Ranked variants of an antibody against a salmonid CARD protein

Our target is a CARD domain-containing protein from Salmoninae, with this sequence: MAAEGLNKERVNMVKRLTEANIKCLVDILFSKNVINQFEKEAIMEAHGRADKARFLVDITYAKGERASELMITLLKEVDPTLYNDIFLRTDSMDCMDGSTVFNMR

We start from this antibody Fv, with each chain numbered sequentially: VH: QVQLVQSGAEVKKPGASVKVSCKAFGYTFTVSGIHWVRQAPGQGLEWVGWILSDSGKTNYAQKFQGRVTMTRDTSISTAYMELSRLRSDDTAVYYCARHDIEKERTDIWGQGTMVTVSS VL: DIQMTQSPSSVSASVGDRVTIACRASESNEFNLNWYQQRPGKAPQLLIYAASKLLSGVPSRFSGSGSGTDFTLTINSLQPEDFATYYCQQSYGNQMTFGGGTKLEIK

This is the structural model for those sequences.
């Protein structure tokens, strides 16, 4: 159901993900082998924030339930306000650009 | 109709180069990537590399580093693979394949180009 | 380098049989695990992506499963048109790697 939940909220994700959030999510998904080098480069080379967000969400959805569940979990850490608004969950971590060490457990 | 059409068969001598073309029809070339995959007679599939159609950024299999160059011309929706210093074990059918970035799948393949390397 | 070990290398089966093809990856990445069918003299065709998702138009007798390093393609109720070679494929880092293939022969 995570994949369907992600897809249901596709429009909101595309509207509200910031460039910084997208970069952070892409870096984490790549480090966890959810996306490969080709997909990472394709997302980051898309023209404009909205198209980057579309590729990120659509690629993650296409990879199935586990990938979608990881994306939603990561969103809770990266943008708790957006997570709460869409998925009604509270959380604590922001993704910090450039200097953040991700300690995801 | 969405398709990839490749250049015709090539016969080459060892040490020569070959350049295979792959022309895209029926879709927006710049929103995709192109993989190149080869298959020697009676053998399995072997990845050669990829090119992102818009930026031209490439990645090559380690085996082909230094011998392969992938390019594209977005004005004619065409990707190219050039393989140099050919040897007999480069004899294969060379395929191009479209990777649909948004749908995350390699779904359209060219018909293949036979390259024969013989003395 | 990433390696994909595919077994068996060939199998003979009758129409109506259930056939299972195995693929083992040297590193786990179910998210980028795909299955292709190649009929003689033709280009490969995508059947399954993301380990278990059927491409639109692929018959439901095909299924994919697995996680970690071990993956399977199952063909239930084998049909004459299923005579082909099957490849698993995984993308990891900057590489696209195929298994050695399984030739399916219809008795």
């Amino acid at each position: 159901m995570a994949a369907e939940g992600l897809n249901k909220e596709r429009v909101n994700m595309v509207k509200r993900l910031t460039e910084a959030n997208i970069k952070c999510l892409v870096d984490i998904l790549f480090s966890k082998n959810v996306i490969n080098q080709f997909e990472k480069e394709a997302i980051m080379e898309a023209h404009g924030r909205a198209d980057k967000a579309r590729f990120l969400v659509d690629i993650t959805y296409a990879k199935g339930e586990r990938a979608s569940e990881l994306m939603i979990t990561l969103l809770k850490e990266v943008d708790p306000t957006l997570y709460n608004d869409i998925f009604l969950r509270t959380d604590s971590m922001d993704c910090m650009d450039g200097s953040t060490v991700f300690n995801m457990r | 109709q969405v398709q990839l059409v490749q250049s015709g068969a090539e016969v080459k001598k060892p040490g020569a180069s070959v350049k295979v073309s792959c022309k895209a029809f029926g879709y927006t070339f710049t929103v995709s990537g192109i993989h190149w995959v080869r298959q020697a007679p009676g053998q399995g599939l072997e990845w050669v590399g990829w090119i992102l159609s818009d930026s031209g950024k490439t990645n090559y299999a380690q085996k082909f580093q230094g011998r392969v160059t992938m390019t594209r011309d977005t004005s004619i929706s065409t990707a190219y693979m050039e393989l140099s210093r050919l040897r007999s074990d480069d004899t294969a059918v060379y395929y191009c394949a479209r990777h649909d970035i948004e749908k995350e799948r390699t779904d359209i393949w060219g018909q293949g180009t036979m390259v024969t390397v013989s003395s | 380098d990433i390696q994909m070990t595919q077994s068996p290398s060939s199998v003979s089966a009758s129409v109506g049989d259930r056939v299972t093809i195995a693929c083992r990856a040297s590193e786990s990445n179910e998210f980028n695990l795909n299955w292709y069918q190649q009929r003689p003299g033709k280009a490969p065709q995508l059947l399954i992506y993301a380990a278990s998702k059927l491409l639109s138009g692929v018959p439901s007798r095909f299924s994919g499963s697995g996680s970690g390093t071990d993956f399977t393609l199952t063909i239930n109720s084998l049909q004459p048109e299923d005579f082909a070679t099957y490849y698993c494929q995984q993308s990891y880092g900057n590489q696209m790697t195929f298994g050695g293939g399984t030739k399916l022969e219809i008795k």

Every structure and binding outcome here is computed by a model, and none is measured.

We begin with two heavy chain substitutions, L to V at position 52 and S to F at position 55. This variant scores far below the start, which we keep. Heavy L52 rests against the target's F38, E41 and A42, and heavy S55 hydrogen bonds to its E45. The variant cannot be placed reliably, and we cannot tell whether the shorter side chain or the bulky ring is responsible.

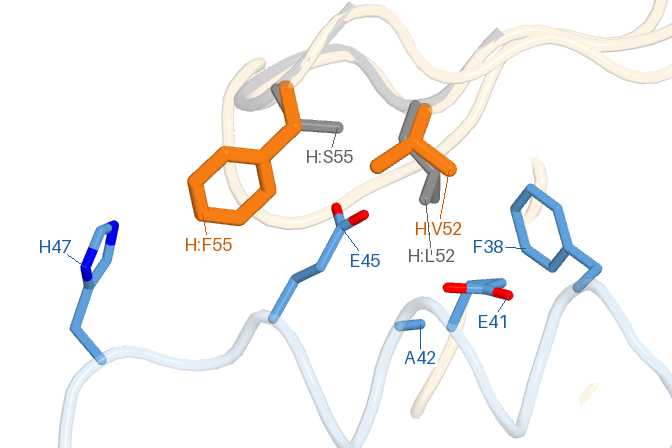
Heavy L to V at 52 and S to F at 55 are overlaid on the earlier pose, with old side chains gray, new ones orange, and target F38, E41, A42 and E45 blue. Each close-up shows one of several predicted models, with close polar atoms joined by dashes; only those that persist from model to model count as bonds in the text.

Next we pair heavy E to V at position 102 with light F to E at position 31. By the model, this variant is far less likely to bind than the start, and its placement is uncertain. Light F31 lies against the target's V34, R66 and A67, a largely nonpolar surface that would plausibly suit a carboxylate poorly, but the pair does not isolate either substitution.

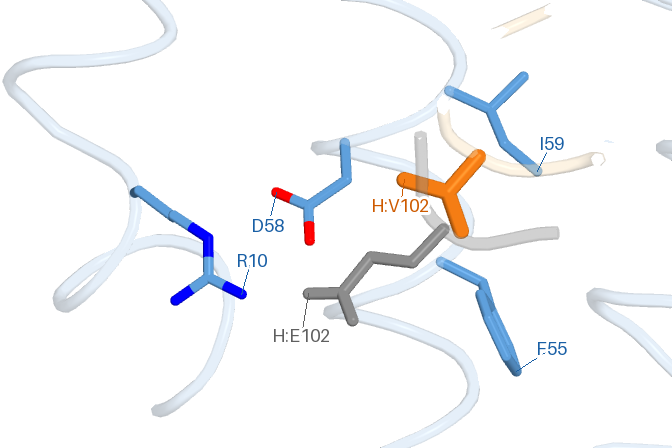
Heavy E to V at 102 is shown with target R10, F55, D58 and I59.

Now take heavy N to T at position 59. It scores below the start. The asparagine has no consistent contact with the target, and the variant yields no dependable complex, so the contacts leave this loss unexplained.

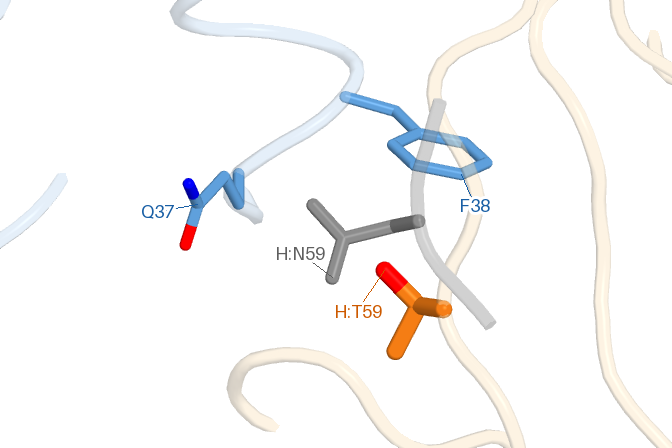
Heavy N to T at 59 appears with target Q37 and F38.

Heavy E to S at position 102 is predicted to strengthen binding greatly, and becomes the best design so far. The glutamate touches the target's F55, but also sits near its D58, setting two negative charges together. Serine keeps the F55 contact and carries no charge, so relief of repulsion is the likely reason. The gain comes even though heavy E104 loses a salt bridge to target K63, and heavy S55 its hydrogen bond to target E45.

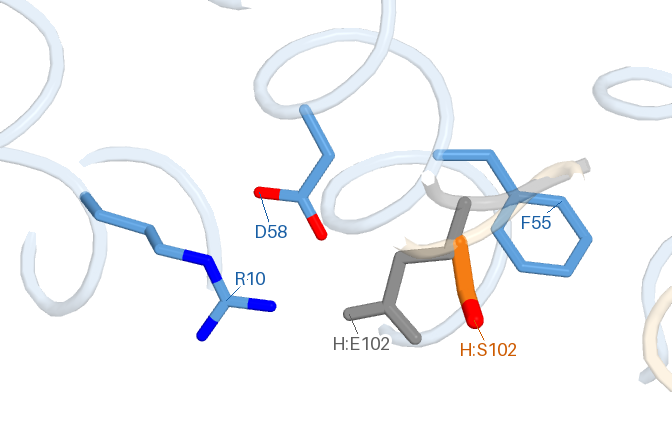
Heavy E to S at 102 is drawn with target R10, F55 and D58.

On that background we try heavy V to R at position 31 and heavy D to R at position 54. The pair is superior by the score, and we carry both forward. Heavy R31 reaches the target's F55, where valine had no lasting contact. Heavy R54 hydrogen bonds to target H47, as aspartate did, and also leans against it, while heavy S55 regains its bond to target E45. Added positive charge may suit this acidic region, though we cannot divide the credit.

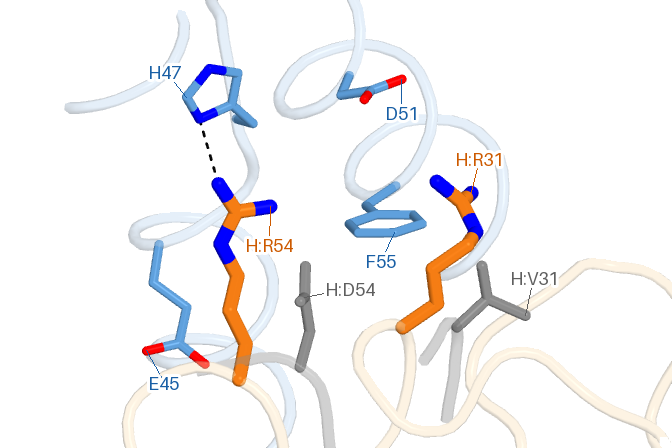
Heavy V to R at 31 and D to R at 54 are shown with target E45, H47, D51 and F55.

In the light chain, N to S at position 94 scores about level with the best design so far, so we keep asparagine. It rests against the target's Q37, while the serine variant meets that residue through a backbone hydrogen bond. One modest contact seems to stand in for another.

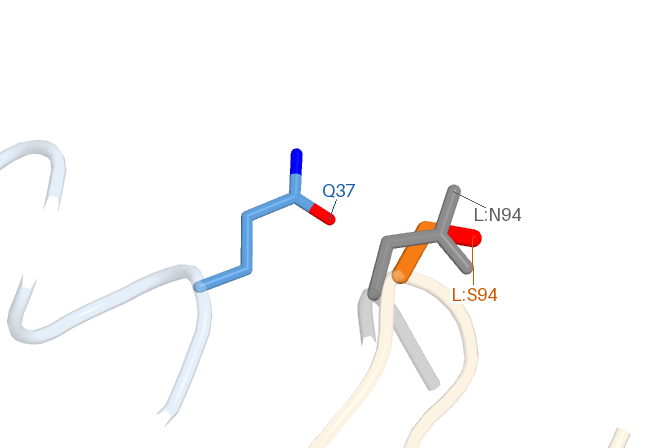
Light N to S at 94 appears with target Q37.

Heavy L to D at position 52 is expected to reduce affinity sharply. In the best design so far, leucine lies across the target's F38, E41, A42 and E45. Aspartate gives up that packing and puts a negative charge near E45, while heavy R54 and S55 lose their hydrogen bonds to the target. This spot appears to want a nonpolar side chain, and leucine stays.

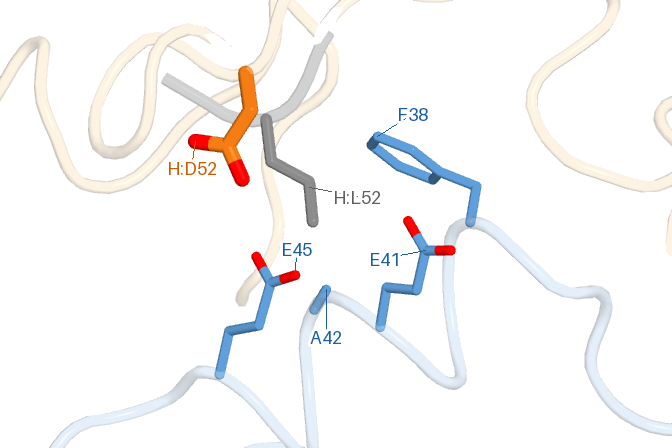
Heavy L to D at 52 is drawn with target F38, E41, A42 and E45.

We then combine heavy R to S at position 54 with light G to S at position 93. The variant is inferior by the score, and we keep neither. Heavy S54 loses the arginine's hold on target H47. Light G93 makes a backbone-to-backbone hydrogen bond with target Q37, which serine only grazes. Glycine's flexibility may permit that close approach, but either substitution could account for the loss.

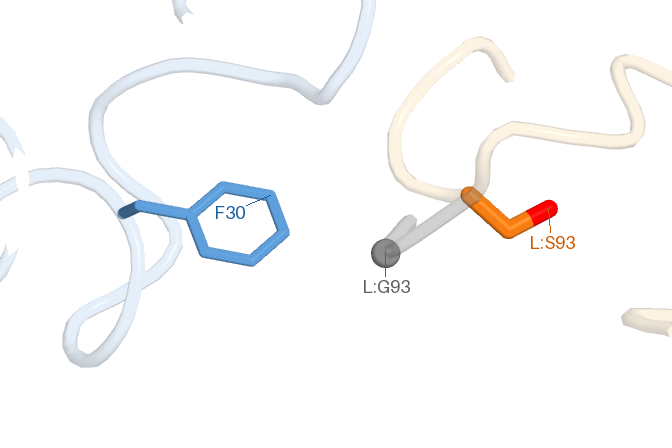
Light G to S at 93 is shown with target F30.

With heavy I to R at position 101, the variant scores far below the best design so far. Isoleucine sits against the target's F38, F55 and I59, a hydrophobic cluster. Arginine still touches both rings and even forms a salt bridge with target E45, but it leaves I59. The cost of bringing a charge into these oily surroundings probably outweighs the new bridge.

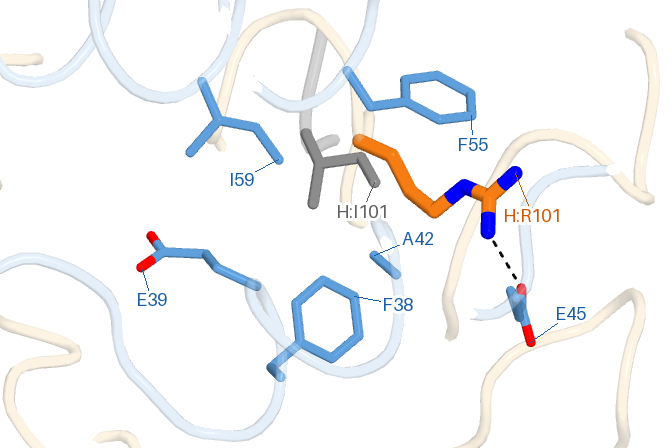
Heavy I to R at 101 appears with target F38, A42, E45, F55 and I59.

Light N to T at position 29 leaves predicted binding about the same, and is not carried forward. Asparagine only brushes the target's N33, and threonine has no consistent partner. The antibody shifts on the target and several other contacts change, but this side chain itself seems to contribute little.

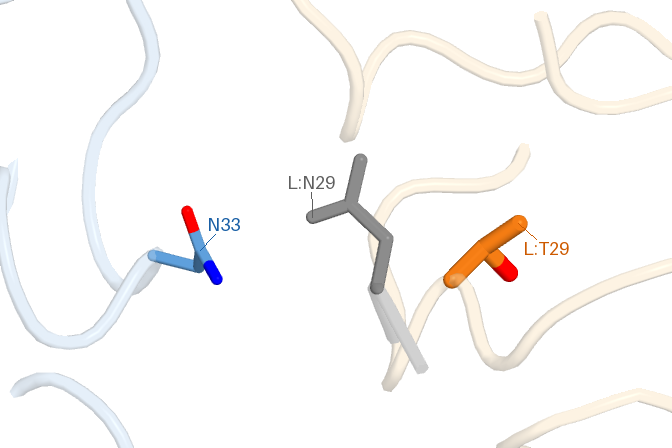
Light N to T at 29 is drawn with target N33.

Back in the heavy chain, W to V at position 50 is predicted to weaken binding greatly, so tryptophan stays. Its broad ring system covers the target's Q37, F38 and E41. We have no trustworthy structure for the variant, but valine is presumably too small to span that surface.

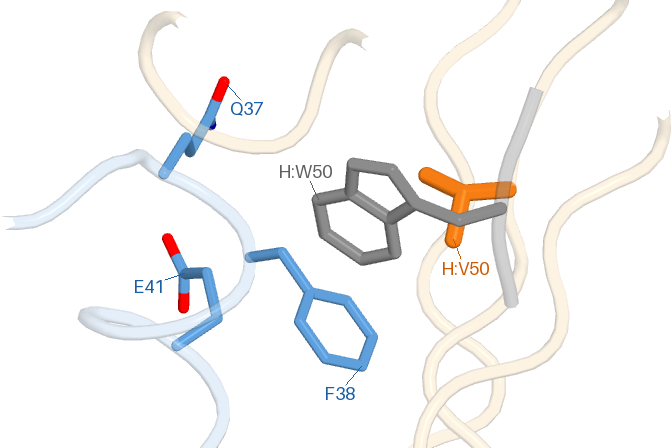
Heavy W to V at 50 is overlaid on the earlier pose, with target Q37, F38 and E41.

Consider light N to R at position 32. The model finds it less likely to bind than the best design so far. Asparagine hydrogen bonds to the backbone of the target's N33 and V34, and also to its N36 and K63. Arginine keeps the backbone bonds and adds a salt bridge to target E39, but loses the bonds to N36 and K63 and brings its positive charge near that lysine. The compact, neutral amide seems the better fit.

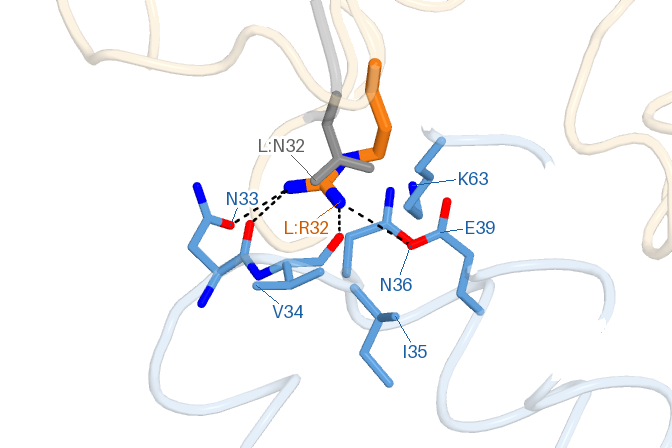
Light N to R at 32 is shown with target N33, V34, N36, E39 and K63.

Now we pair heavy R to N at position 54 with light K to R at position 53. Expected affinity is about unchanged, and we adopt neither. Heavy N54 only skims the target's E45 and H47, giving up the arginine's hydrogen bond. Light R53 bonds to the backbone of target A62 and rests on its G64, both of which lysine only grazed. A loss and a gain may cancel, or both may be small.

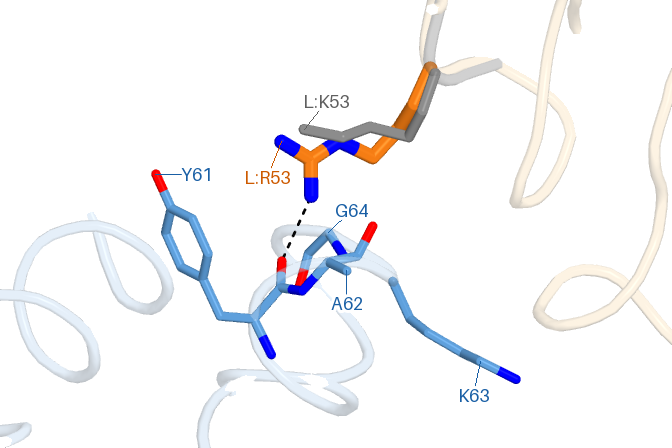
Light K to R at 53 appears with target Y61, A62, K63 and G64.

Heavy H to F at position 99 scores on a par with the best design so far, and histidine remains. It sits against the target's F38, which phenylalanine touches only lightly. A more hydrophobic ring apparently offers no advantage without a closer fit.

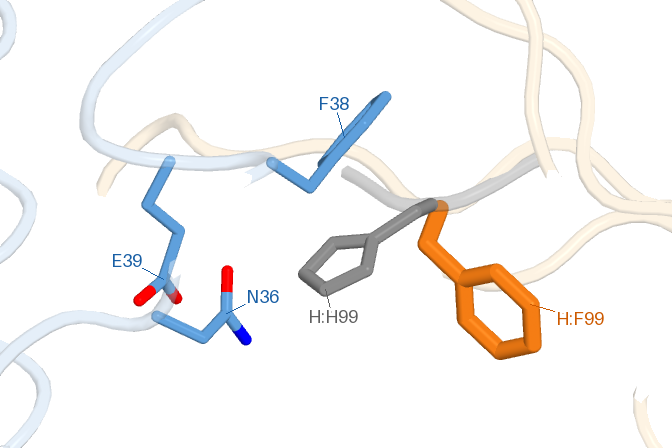
Heavy H to F at 99 is drawn with target N36, F38 and E39.

Heavy R to H at position 54 gives a variant about as likely to bind, by the model, so we keep arginine. Histidine loses the contacts with target H47 and merely brushes target E45. Since this substitution stands alone, it suggests that the arginine's hold on H47 is dispensable.

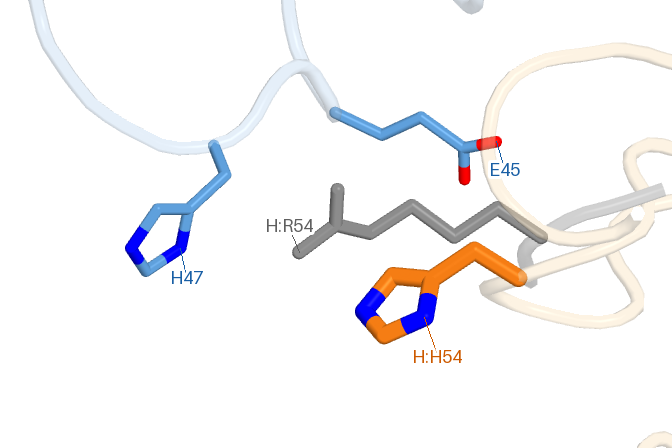
Heavy R to H at 54 is shown with target E45 and H47.

Heavy W to Y at position 50 makes little difference to predicted binding, and tryptophan is retained. Tyrosine gives up the contact with the target's Q37 but still lies against its F38, and hydrogen bonds to that residue's backbone and to target E41. Heavy N59 also gains a bond to E41. Set beside the valine result, this suggests that a large aromatic side chain is what matters.

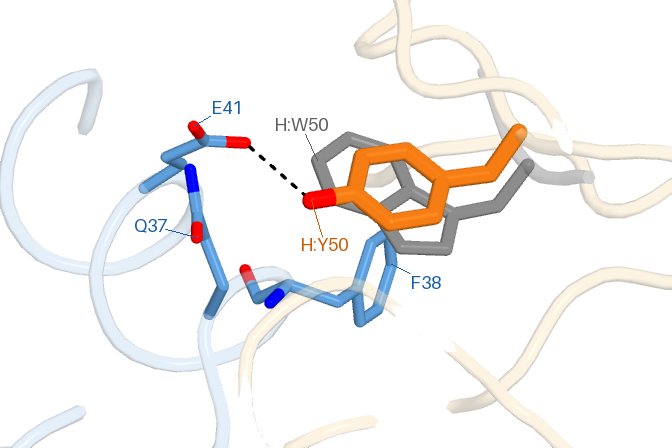
Heavy W to Y at 50 appears with target Q37, F38 and E41.

Light K to N at position 53 is expected to reduce affinity, so lysine stays. It makes only glancing contact with the target's A62 and G64, as asparagine does with its A62 and K63. Elsewhere, heavy K103 loses contact with target N7 and D58, and heavy E104 comes near the like-charged target E39. Those shifts or the lost positive charge may matter, but the local contacts do not explain the drop.

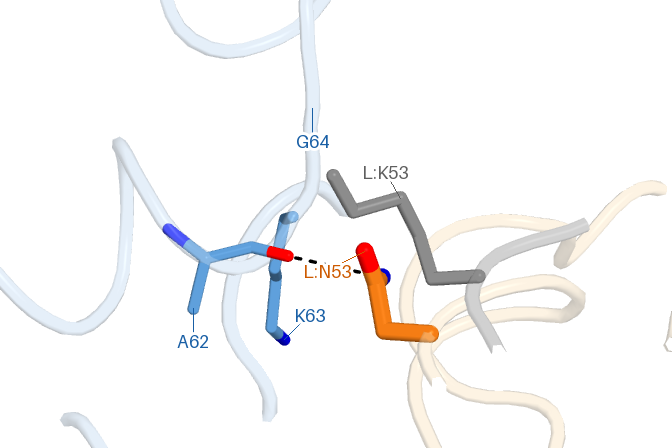
Light K to N at 53 is drawn with target A62, K63 and G64.

Heavy E to A at position 104 scores above the best design so far, and we keep it. By this stage the glutamate has no stable partner, and in several variants it strays close to the target's E39. Alanine settles against the target's I59 and K63, while heavy I101 trades contact with I59 for target A42. A small, uncharged side chain probably fits here without risking repulsion.

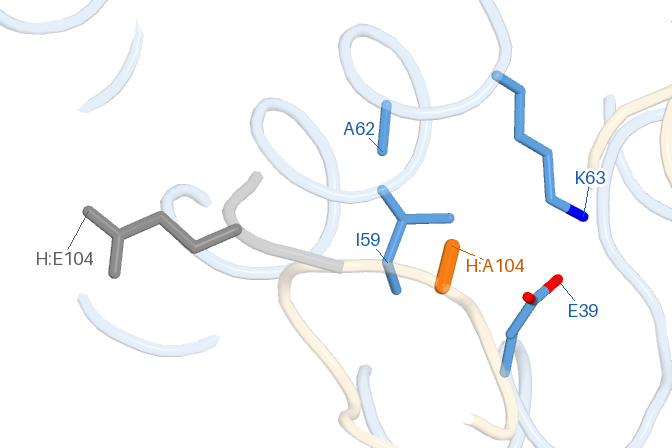
Heavy E to A at 104 is shown with target E39, I59, A62 and K63, the earlier binder overlaid on the new pose.

The best design overall scores far above the start, and its interface is modelled with confidence. It carries four heavy chain substitutions: V to R at position 31, D to R at position 54, E to S at position 102 and E to A at position 104.

Here is its sequence: VH: QVQLVQSGAEVKKPGASVKVSCKAFGYTFTRSGIHWVRQAPGQGLEWVGWILSRSGKTNYAQKFQGRVTMTRDTSISTAYMELSRLRSDDTAVYYCARHDISKARTDIWGQGTMVTVSS VL: DIQMTQSPSSVSASVGDRVTIACRASESNEFNLNWYQQRPGKAPQLLIYAASKLLSGVPSRFSGSGSGTDFTLTINSLQPEDFATYYCQQSYGNQMTFGGGTKLEIK

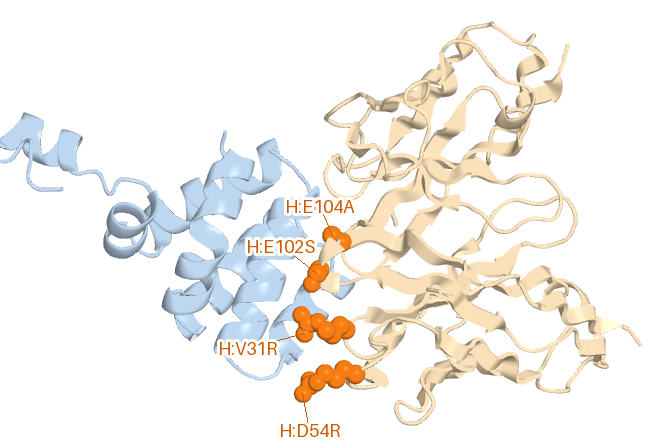
The whole final complex has the target in pale blue, the binder in pale orange, and side chains that differ from the start as orange spheres.

So what does this target want from a binder? The predictions favor nonpolar cover around its F38, A42 and F55, with a large aromatic at heavy 50, leucine at heavy 52 and isoleucine at heavy 101. Alongside, heavy S55 and K57 offer polar partners to target E45 and E41. On the light chain, the predictions favor a neutral amide at 32 and lysine over asparagine at 53. Light F31 and G93 also look worth keeping, though each is changed only as part of a pair.

The predictions also favor small, uncharged residues at heavy 102 and 104, and arginines at heavy 31 and 54 taken together, although 54 accepts histidine. Heavy 99 and light 29 and 94 tolerate the alternatives we tried. What to avoid, by the model, is an acidic side chain facing the target's E39, E45 or D58, a small residue at heavy 50, or an arginine at heavy 101 or light 32, even when it brings a salt bridge.